Side-chain preferences of a minibinder against a bacterial DUF4365 protein

The starting design is a 75-residue minibinder whose two helices lie across a mostly helical patch on its target, a bacterial DUF4365 domain-containing protein. All the structures and binding effects here come from a prediction model, not from lab measurements.

Target sequence: MSQDEGFGVTDGAVYYDEYFAKMEFAMYGYEVYTAEVDDRGIDFVVRGQPGTFYEVQVKTVTDYNLAYINESKFRSDGTFLIALVRLVEAEPPEHYVFRGTDWPDPSGLLVRNLYEGKKSEAAYEVHLATSRMKELQHYRFDDAVARL

Starting binder: MNKKQEKLEEEGFEKFMEKVLEKDKEINERIEKVLEESDDEEENKKKIKALKKEFEDFKEKEFKKAVAEIKEKFQ

In silico complex, binder last:
């Protein structure tokens, strides 16, 4: 989401999800740094103990909609994080964190789709469904960051 | 994190977002005035860039303040 979307148009969803994720990291004890270069899809950087830096890309979903990251904006390593903010009507947002190394998973929650034989870029996907909500809980913010 | 801490974080975050959205409206109104007052594209770009920086600085300042205030309530 471009930082220039503030020209005469406000989009609370753009600010809300990014700052919600930032707040959770900050309250957990991370140092939070805003990324100045946004063409790589990185929204912010966090530094935790013992001083490892993590690049964070925020994704927002409602209900069970698909979240995805194109391969060109994805790193398959342990210092790349996807912060998934799931908006639920009339409830506080849900927050989940995945590492680049979590893809693919055996449950089908985290899928790498190659789109072989098609023009679409390969993507790393989060496949939400009622049947997968139990598995998703493994990645709740508090649990996920404790494993970093 | 216990339920009391979660609720305080939610309340503090919502107050912070209210400030951000209000400032966003103010900044956008000022950007519109810049464009209305002059056709000088290069000068307008400089003024708008400054306004965008003011907004980014505002968000960062208020975010740090909100984090500190929530943490103080847990003390």
């Amino acid at each position: 989401m471009s930082q220039d979307e503030g020209f005469g148009v406000t989009d609370g969803a753009v600010y809300y999800d990014e700052y919600f994720a930032k707040m959770e990291f900050a309250m957990y004890g991370y140092e939070v740094y805003t990324a100045e270069v946004d063409d790589r899809g990185i929204d912010f950087v966090v530094r935790g103990q013992p001083g490892t830096f993590y690049e964070v890309q925020v994704k927002t979903v409602t209900d069970y909609n698909l979240a995805y990251i194109n391969e060109s904006k994805f790193r398959s390593d342990g210092t790349f994080l996807i912060a998934l903010v799931r908006l639920v009507e009339a409830e506080p947002p849900e927050h989940y964190v995945f590492r680049g190394t979590d893809w693919p998973d055996p449950s089908g929650l985290l899928v790498r789709n190659l789109y072989e034989g098609k023009k679409s870029e390969a993507a790393y996907e989060v496949h939400l469904a009622t049947s997968r909500m139990k598995e998703l809980q493994h990645y709740r913010f508090d649990d996920a960051v404790a494993r970093l | 994190m216990n339920k009391k801490q979660e609720k305080l974080e939610e309340e503090g975050f919502e107050k912070f977002m209210e400030k951000v959205l209000e400032k966003d409206k103010e900044i956008n109104e000022r950007i519109e005035k810049v464009l209305e007052e002059s056709d000088d594209e290069e000068e307008n770009k400089k003024k708008i860039k400054a306004l965008k920086k003011e907004f980014e600085d505002f968000k960062e300042k208020e975010f740090k303040k909100a984090v500190a205030e929530i943490k103080e309530k847990f003390q």

In the middle of the interface, binder Phe13, Phe16, Met17 and Phe63 cover a surface built around target Tyr15, Tyr16, Tyr19, Phe20 and Met23. At one end, binder Glu9, Ile70, Lys71 and Phe74 gather around target Met27. At the other, binder Asn28, Ile31 and Lys52 meet the target loop carrying Phe7 and Gly8. Every mutation is in the binder, and each variant is compared with the parent sequence, meaning the best design up to that point.

The first variant has lysine in place of Phe63, whose ring rests against target Tyr19, Lys22, Met23 and Ala26. The predicted effect on binding is strongly negative. The variant cannot be placed reliably on the target, so there are no new contacts to read. Most likely a charged, flexible side chain is a poor substitute for a ring in this largely nonpolar spot, especially beside a target lysine.

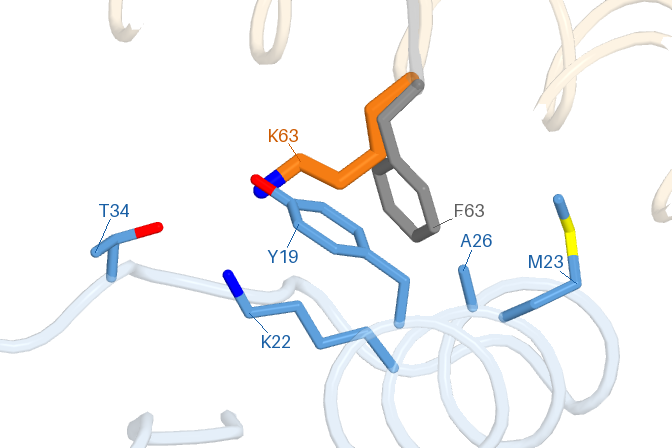
Lysine in place of Phe63, laid onto the parent's pose near target Tyr19, Lys22, Met23 and Ala26, with the old side chain gray, the new one orange and target residues blue. Only one of the repeated predictions is pictured each time, with dashes for its possible hydrogen bonds; the text goes by what most predictions agree on, which may be fewer bonds.

Next come leucine in place of Glu32 and arginine in place of Glu56. Neither glutamate has a consistent target contact. Against the target, this variant is predicted to perform worse than the parent sequence. Leu32 finds no regular partner and Arg56 only grazes target Glu36, so the contacts don't explain the loss, and neither mutation can be singled out.

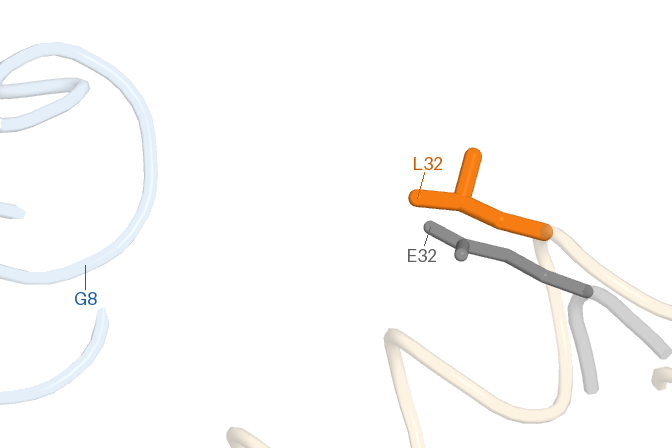
Leucine in place of Glu32, with target Gly8.

Now take isoleucine in place of Lys71, which hydrogen bonds to the backbone of target Ala26 and leans on target Met27. Predicted binding stays level. Ile71 keeps the Met27 contact without the hydrogen bond, and binder Glu9 picks up target Met23. That bond appears to be dispensable.

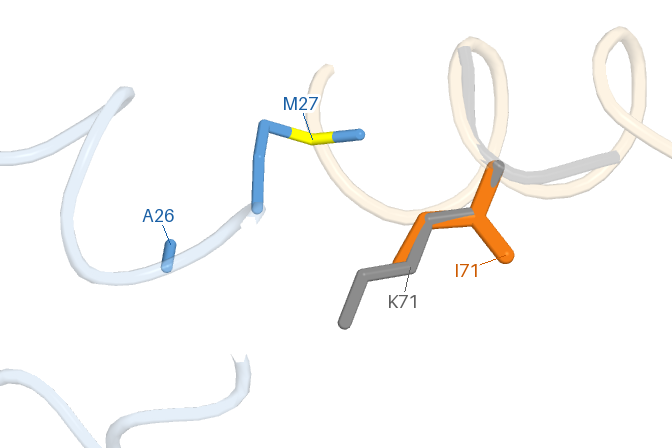
Isoleucine in place of Lys71, with target Ala26 and Met27.

Valine in place of Phe55 changes a second-helix residue that lies against target Tyr15. The computed effect on binding is neutral. Val55 just brushes target Val9, and the binder repositions. Its Met17, Val20 and Asp24 stop packing against target Tyr15, while Met17 reaches target Tyr19, Leu21 meets target Ala13 and Asp24 hydrogen bonds to the backbone of target Gly12. The gains plausibly offset the losses.

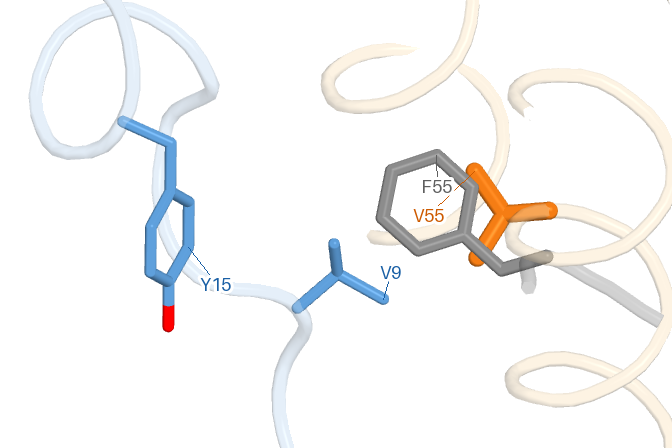
Valine in place of Phe55, with target Val9 and Tyr15.

Another variant puts phenylalanine in place of Val67, which sits against target Met23 and Ala26. It is predicted to perform far worse than the parent sequence. The ring keeps both contacts and adds target Met27, but binder Val20 and Asp24 lose their packing with target Tyr15, and binder Lys71 loses its hydrogen bond. Similar losses are tolerated in the previous two variants, so the likelier trouble is a bulky ring crowding a space that suits valine.

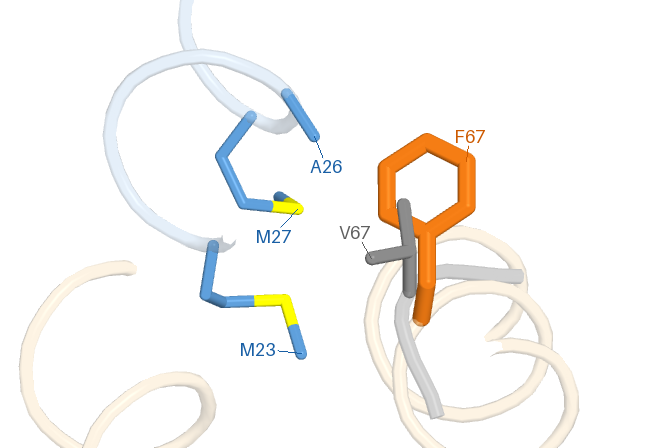
Phenylalanine in place of Val67, with target Met23, Ala26 and Met27.

Leucine in place of Glu10 is paired with leucine in place of Ile70. Glu10 skims target Pro92, while Ile70 contacts target Met23 and Met27. Predicted binding rises, and this variant becomes the parent sequence. Leu10 settles against the proline, and Leu70 keeps the isoleucine's partners. A nonpolar side chain should suit a proline ring better than a carboxylate does, but the credit belongs to the two mutations together.

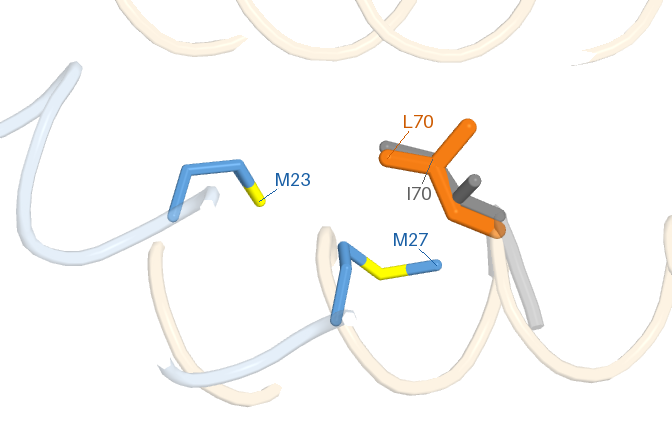
Leucine in place of Ile70, with target Met23 and Met27.

On that background comes valine in place of Glu9, a residue that touches target Met27 and sits near the like charge of target Glu24. The modelled effect on binding is neutral. The valine contacts target Met23, the backbone of binder Met1 hydrogen bonds to target Asp142, and binder Glu6 forms a salt bridge with target Arg140, while binder Val67 loses target Met23. Removing the charge repulsion is apparently not enough on its own.

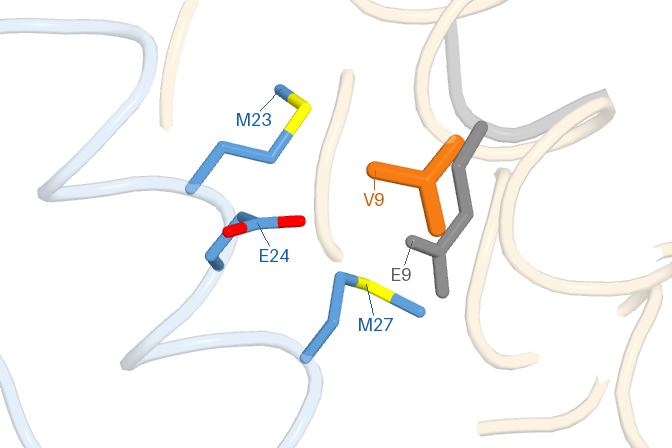
Valine in place of Glu9, with target Met23, Glu24 and Met27.

Leucine in place of Lys71 returns to the residue that contacts target Met27 and the backbone of target Ala26. The variant is predicted to perform on par with the parent sequence. Like isoleucine, leucine retains only the Met27 contact, which suggests that an aliphatic side chain is sufficient here.

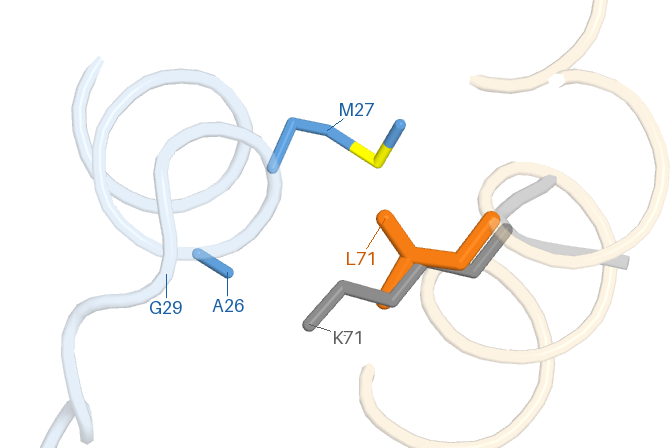
Leucine in place of Lys71, with target Ala26, Met27 and Gly29.

Then there is phenylalanine in place of Glu9, the acid lying against target Met27 and close to target Glu24. Computed binding rises, and the mutation joins the two leucines in the parent sequence. Phe9 spans target Phe20, Met23, Glu24 and Met27. The binder moves, bringing its Met1 onto target Met27 and Tyr28, with a backbone hydrogen bond to the latter. Binder Asp24 and Phe55 lose contacts with target Tyr15, as does binder Val67 with target Met23. Since valine also removes the charge, the gain probably comes from the ring covering surface that a small side chain cannot reach.

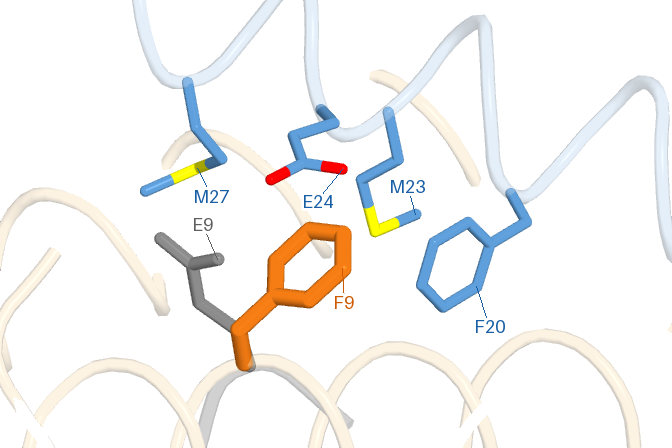
Phenylalanine in place of Glu9, with target Phe20, Met23, Glu24 and Met27.

Methionine in place of Leu21 alters a residue in marginal contact with target Val14. The predicted effect on binding is neutral. The binder sits somewhat differently, but Met21 has no persistent partner, so this position seems to contribute little.

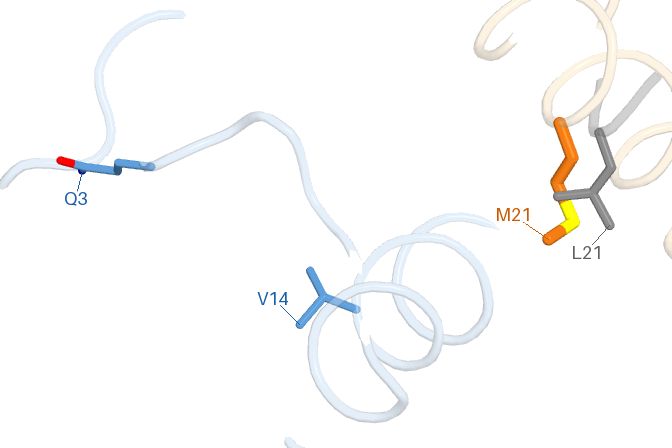
Methionine in place of Leu21, with target Gln3 and Val14.

The following variant has valine in place of Ile31 and lysine in place of Glu56. In the current parent, Ile31 rests on target Val9 and Glu56 has no regular contact. Against the target, it is modelled as on par with the parent sequence. Val31 falls out of contact, Lys56 makes a salt bridge with target Glu36, and binder Lys52 gains target Phe7. These changes may cancel, or each may simply be small.

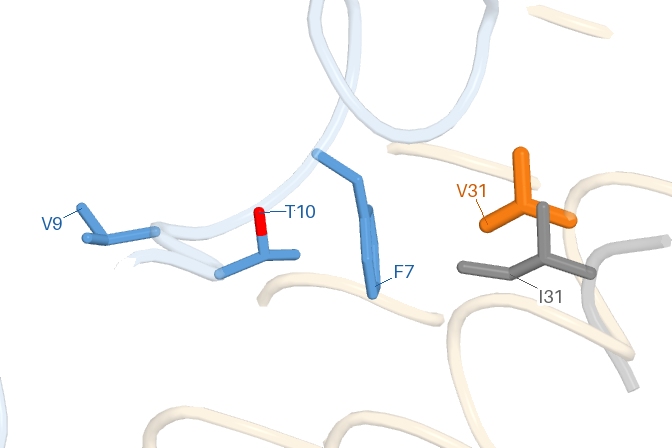
Valine in place of Ile31, with target Phe7, Val9 and Thr10.

Lysine in place of Glu42 reverses a charge on the second helix, where the glutamate has no lasting target contact. Predicted binding stays level. The lysine has none either, presumably because it lies too far from the interface.

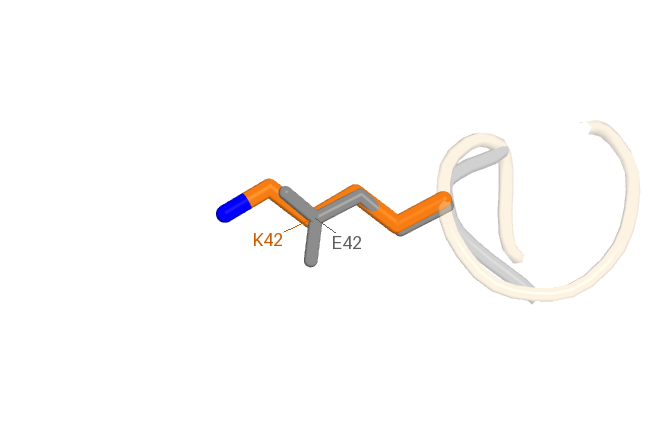
Lysine in place of Glu42, with the parent laid onto the new pose and no target residue near enough to draw.

Leucine in place of Glu32 now appears alone, in a parent where the glutamate lightly touches target Phe7. The computed effect on binding is neutral. Leu32 again makes no consistent contact. This casts suspicion on Arg56 in the earlier pair, though the parent has changed since then and arginine is never tested alone.

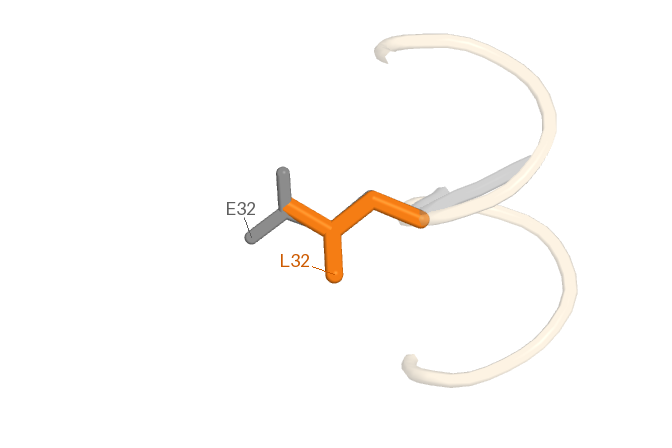
Leucine in place of Glu32, with the parent overlaid on the new pose and no target residue in drawing range.

Glutamate in place of Asn28 comes with methionine in place of Lys59. The old residues lie against target Phe7 and Tyr19, respectively. The variant is expected to perform on par with the parent sequence. Glu28 contacts target Val9 and Thr10, hydrogen bonding to the threonine's backbone and side chain, while Met59 stays on the tyrosine. Exposed hydrogen bonds compete with water, which may be why these bring no net gain.

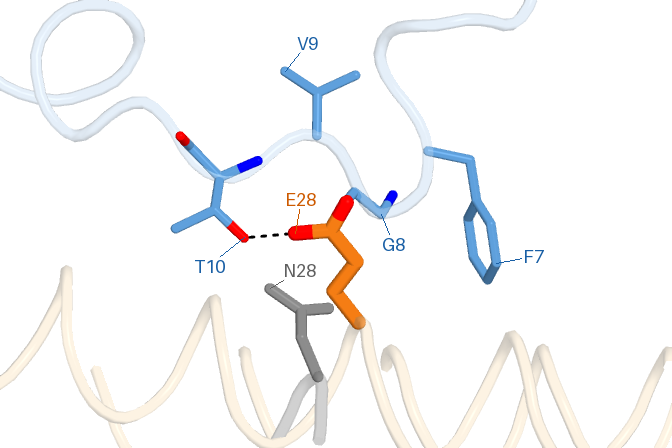
Glutamate in place of Asn28, with target Phe7, Gly8, Val9 and Thr10.

With isoleucine in place of Leu10, the side chain resting on target Pro92 changes its branching. Modelled binding stays level. Ile10 keeps the proline and also reaches target Phe20, so the two aliphatic shapes look about equally suitable.

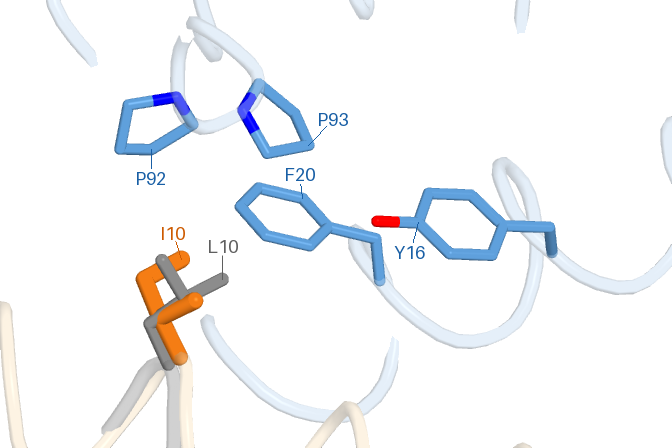
Isoleucine in place of Leu10, with target Tyr16, Phe20, Pro92 and Pro93.

Consider aspartate in place of Phe9, the ring that contacts target Phe20, Met23, Glu24 and Met27. The predicted effect on binding is strongly negative. Asp9 holds no stable contact, and the binder shifts so that its Leu8 takes over target Phe20, Met23 and Glu24. Binder Met1 loses target Met27 and its hydrogen bond to target Tyr28. A short acid probably fails twice over, covering little nonpolar surface and repelling the target's glutamate.

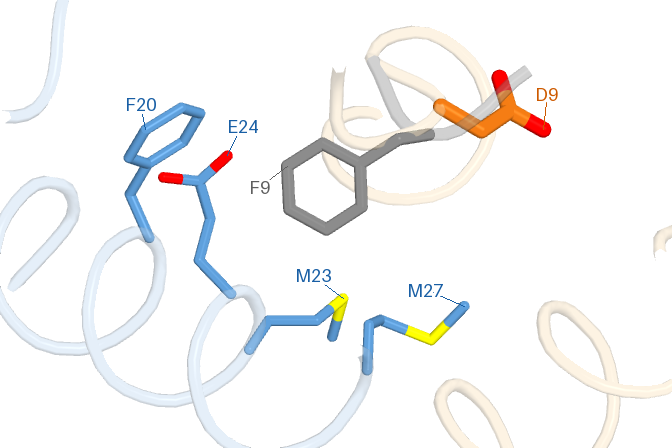
Aspartate in place of Phe9, with target Phe20, Met23, Glu24 and Met27.

Phenylalanine in place of Lys52 replaces a side chain that lies along target Val9 and hydrogen bonds to its backbone. The variant is predicted to perform on par with the parent sequence. Phe52 has no dependable contact, implying that the lysine's hold on this loop is worth little.

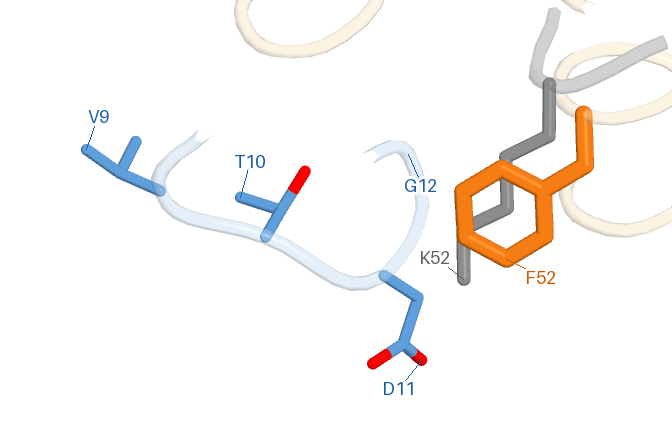
Phenylalanine in place of Lys52, with target Val9, Thr10, Asp11 and Gly12.

Alanine in place of Ile31 shortens another residue that touches target Val9. Computed binding stays level. The alanine still reaches that valine, and as with the earlier valine mutation here, bulk seems unnecessary.

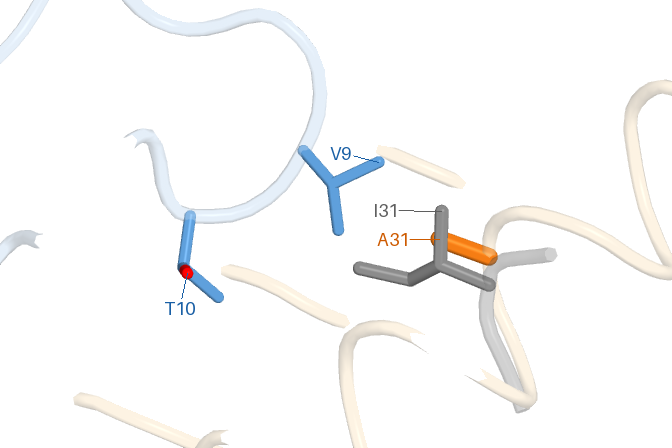
Alanine in place of Ile31, with target Val9 and Thr10.

Methionine in place of Asp24 changes a residue that, in this parent, only grazes target Thr10 and Val14. The predicted effect on binding is positive, and the mutation is kept. Met24 nestles against target Phe7, Gly12 and Tyr15. As the binder resettles, its Ile27 meets target Phe7, and its Asn28 contacts target Gly6 and hydrogen bonds to the backbone of target Phe7, while its Met1 leaves target Met27. A flexible nonpolar side chain likely bridges the two target rings in a way that aspartate cannot.

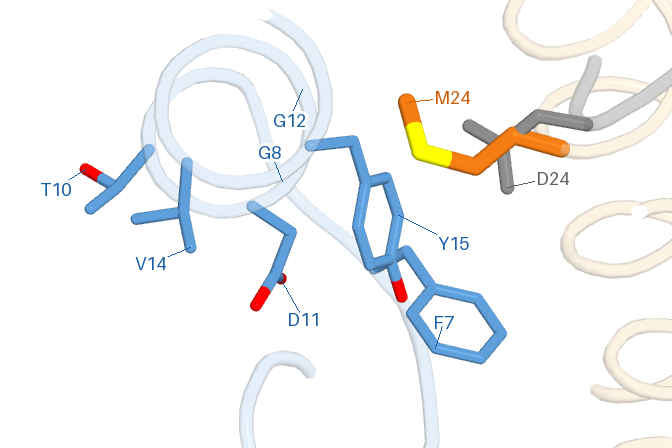
Methionine in place of Asp24, with target residues including Phe7, Gly12 and Tyr15.

The best design overall carries Phe9, Leu10, Met24 and Leu70. Its predicted binding is far better than that of the starting design, and its interface is modelled with confidence.

Final binder: MNKKQEKLFLEGFEKFMEKVLEKMKEINERIEKVLEESDDEEENKKKIKALKKEFEDFKEKEFKKAVAELKEKFQ

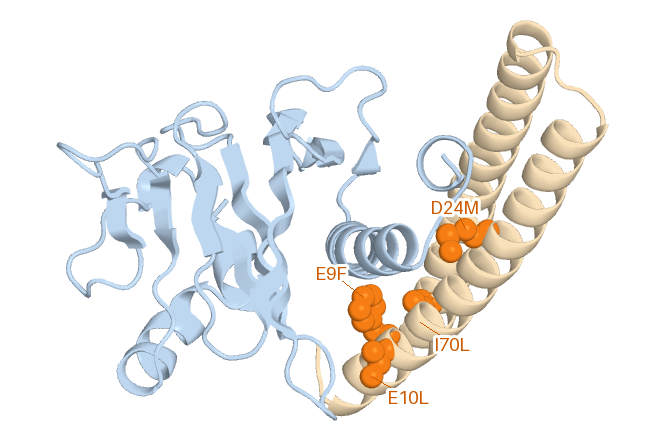
The whole final complex, with the target pale blue, the binder pale orange and the side chains that differ from the start as orange spheres.

What the predictions favor against this target is a continuous nonpolar face running from target Phe7 and Tyr15, across Tyr19 and Met23, to Met27. Binder Phe13, Phe16, Met17 and Phe63 form its center. Of those, only Phe63 is mutated here, so the case for the others rests on their contacts. The preferred extensions are an aromatic ring at binder position 9, over target Phe20, Met23 and Met27, and methionine at binder position 24, against target Phe7 and Tyr15. Leucines at binder positions 10 and 70 are favored as a pair, with isoleucine serving equally well at 10. At position 67, compact valine is much preferred to phenylalanine.

The predictions argue against lysine at binder position 63, an acid at position 9 and a large ring at position 67, and more tentatively against arginine at 56. Binder positions 21, 31, 42, 52, 55 and 71 tolerate the mutations tried. Variants that add salt bridges or hydrogen bonds at the rim without filling out the nonpolar face show no predicted gain, so the better prospect is a hydrophobic side chain sized to the patch of target it faces.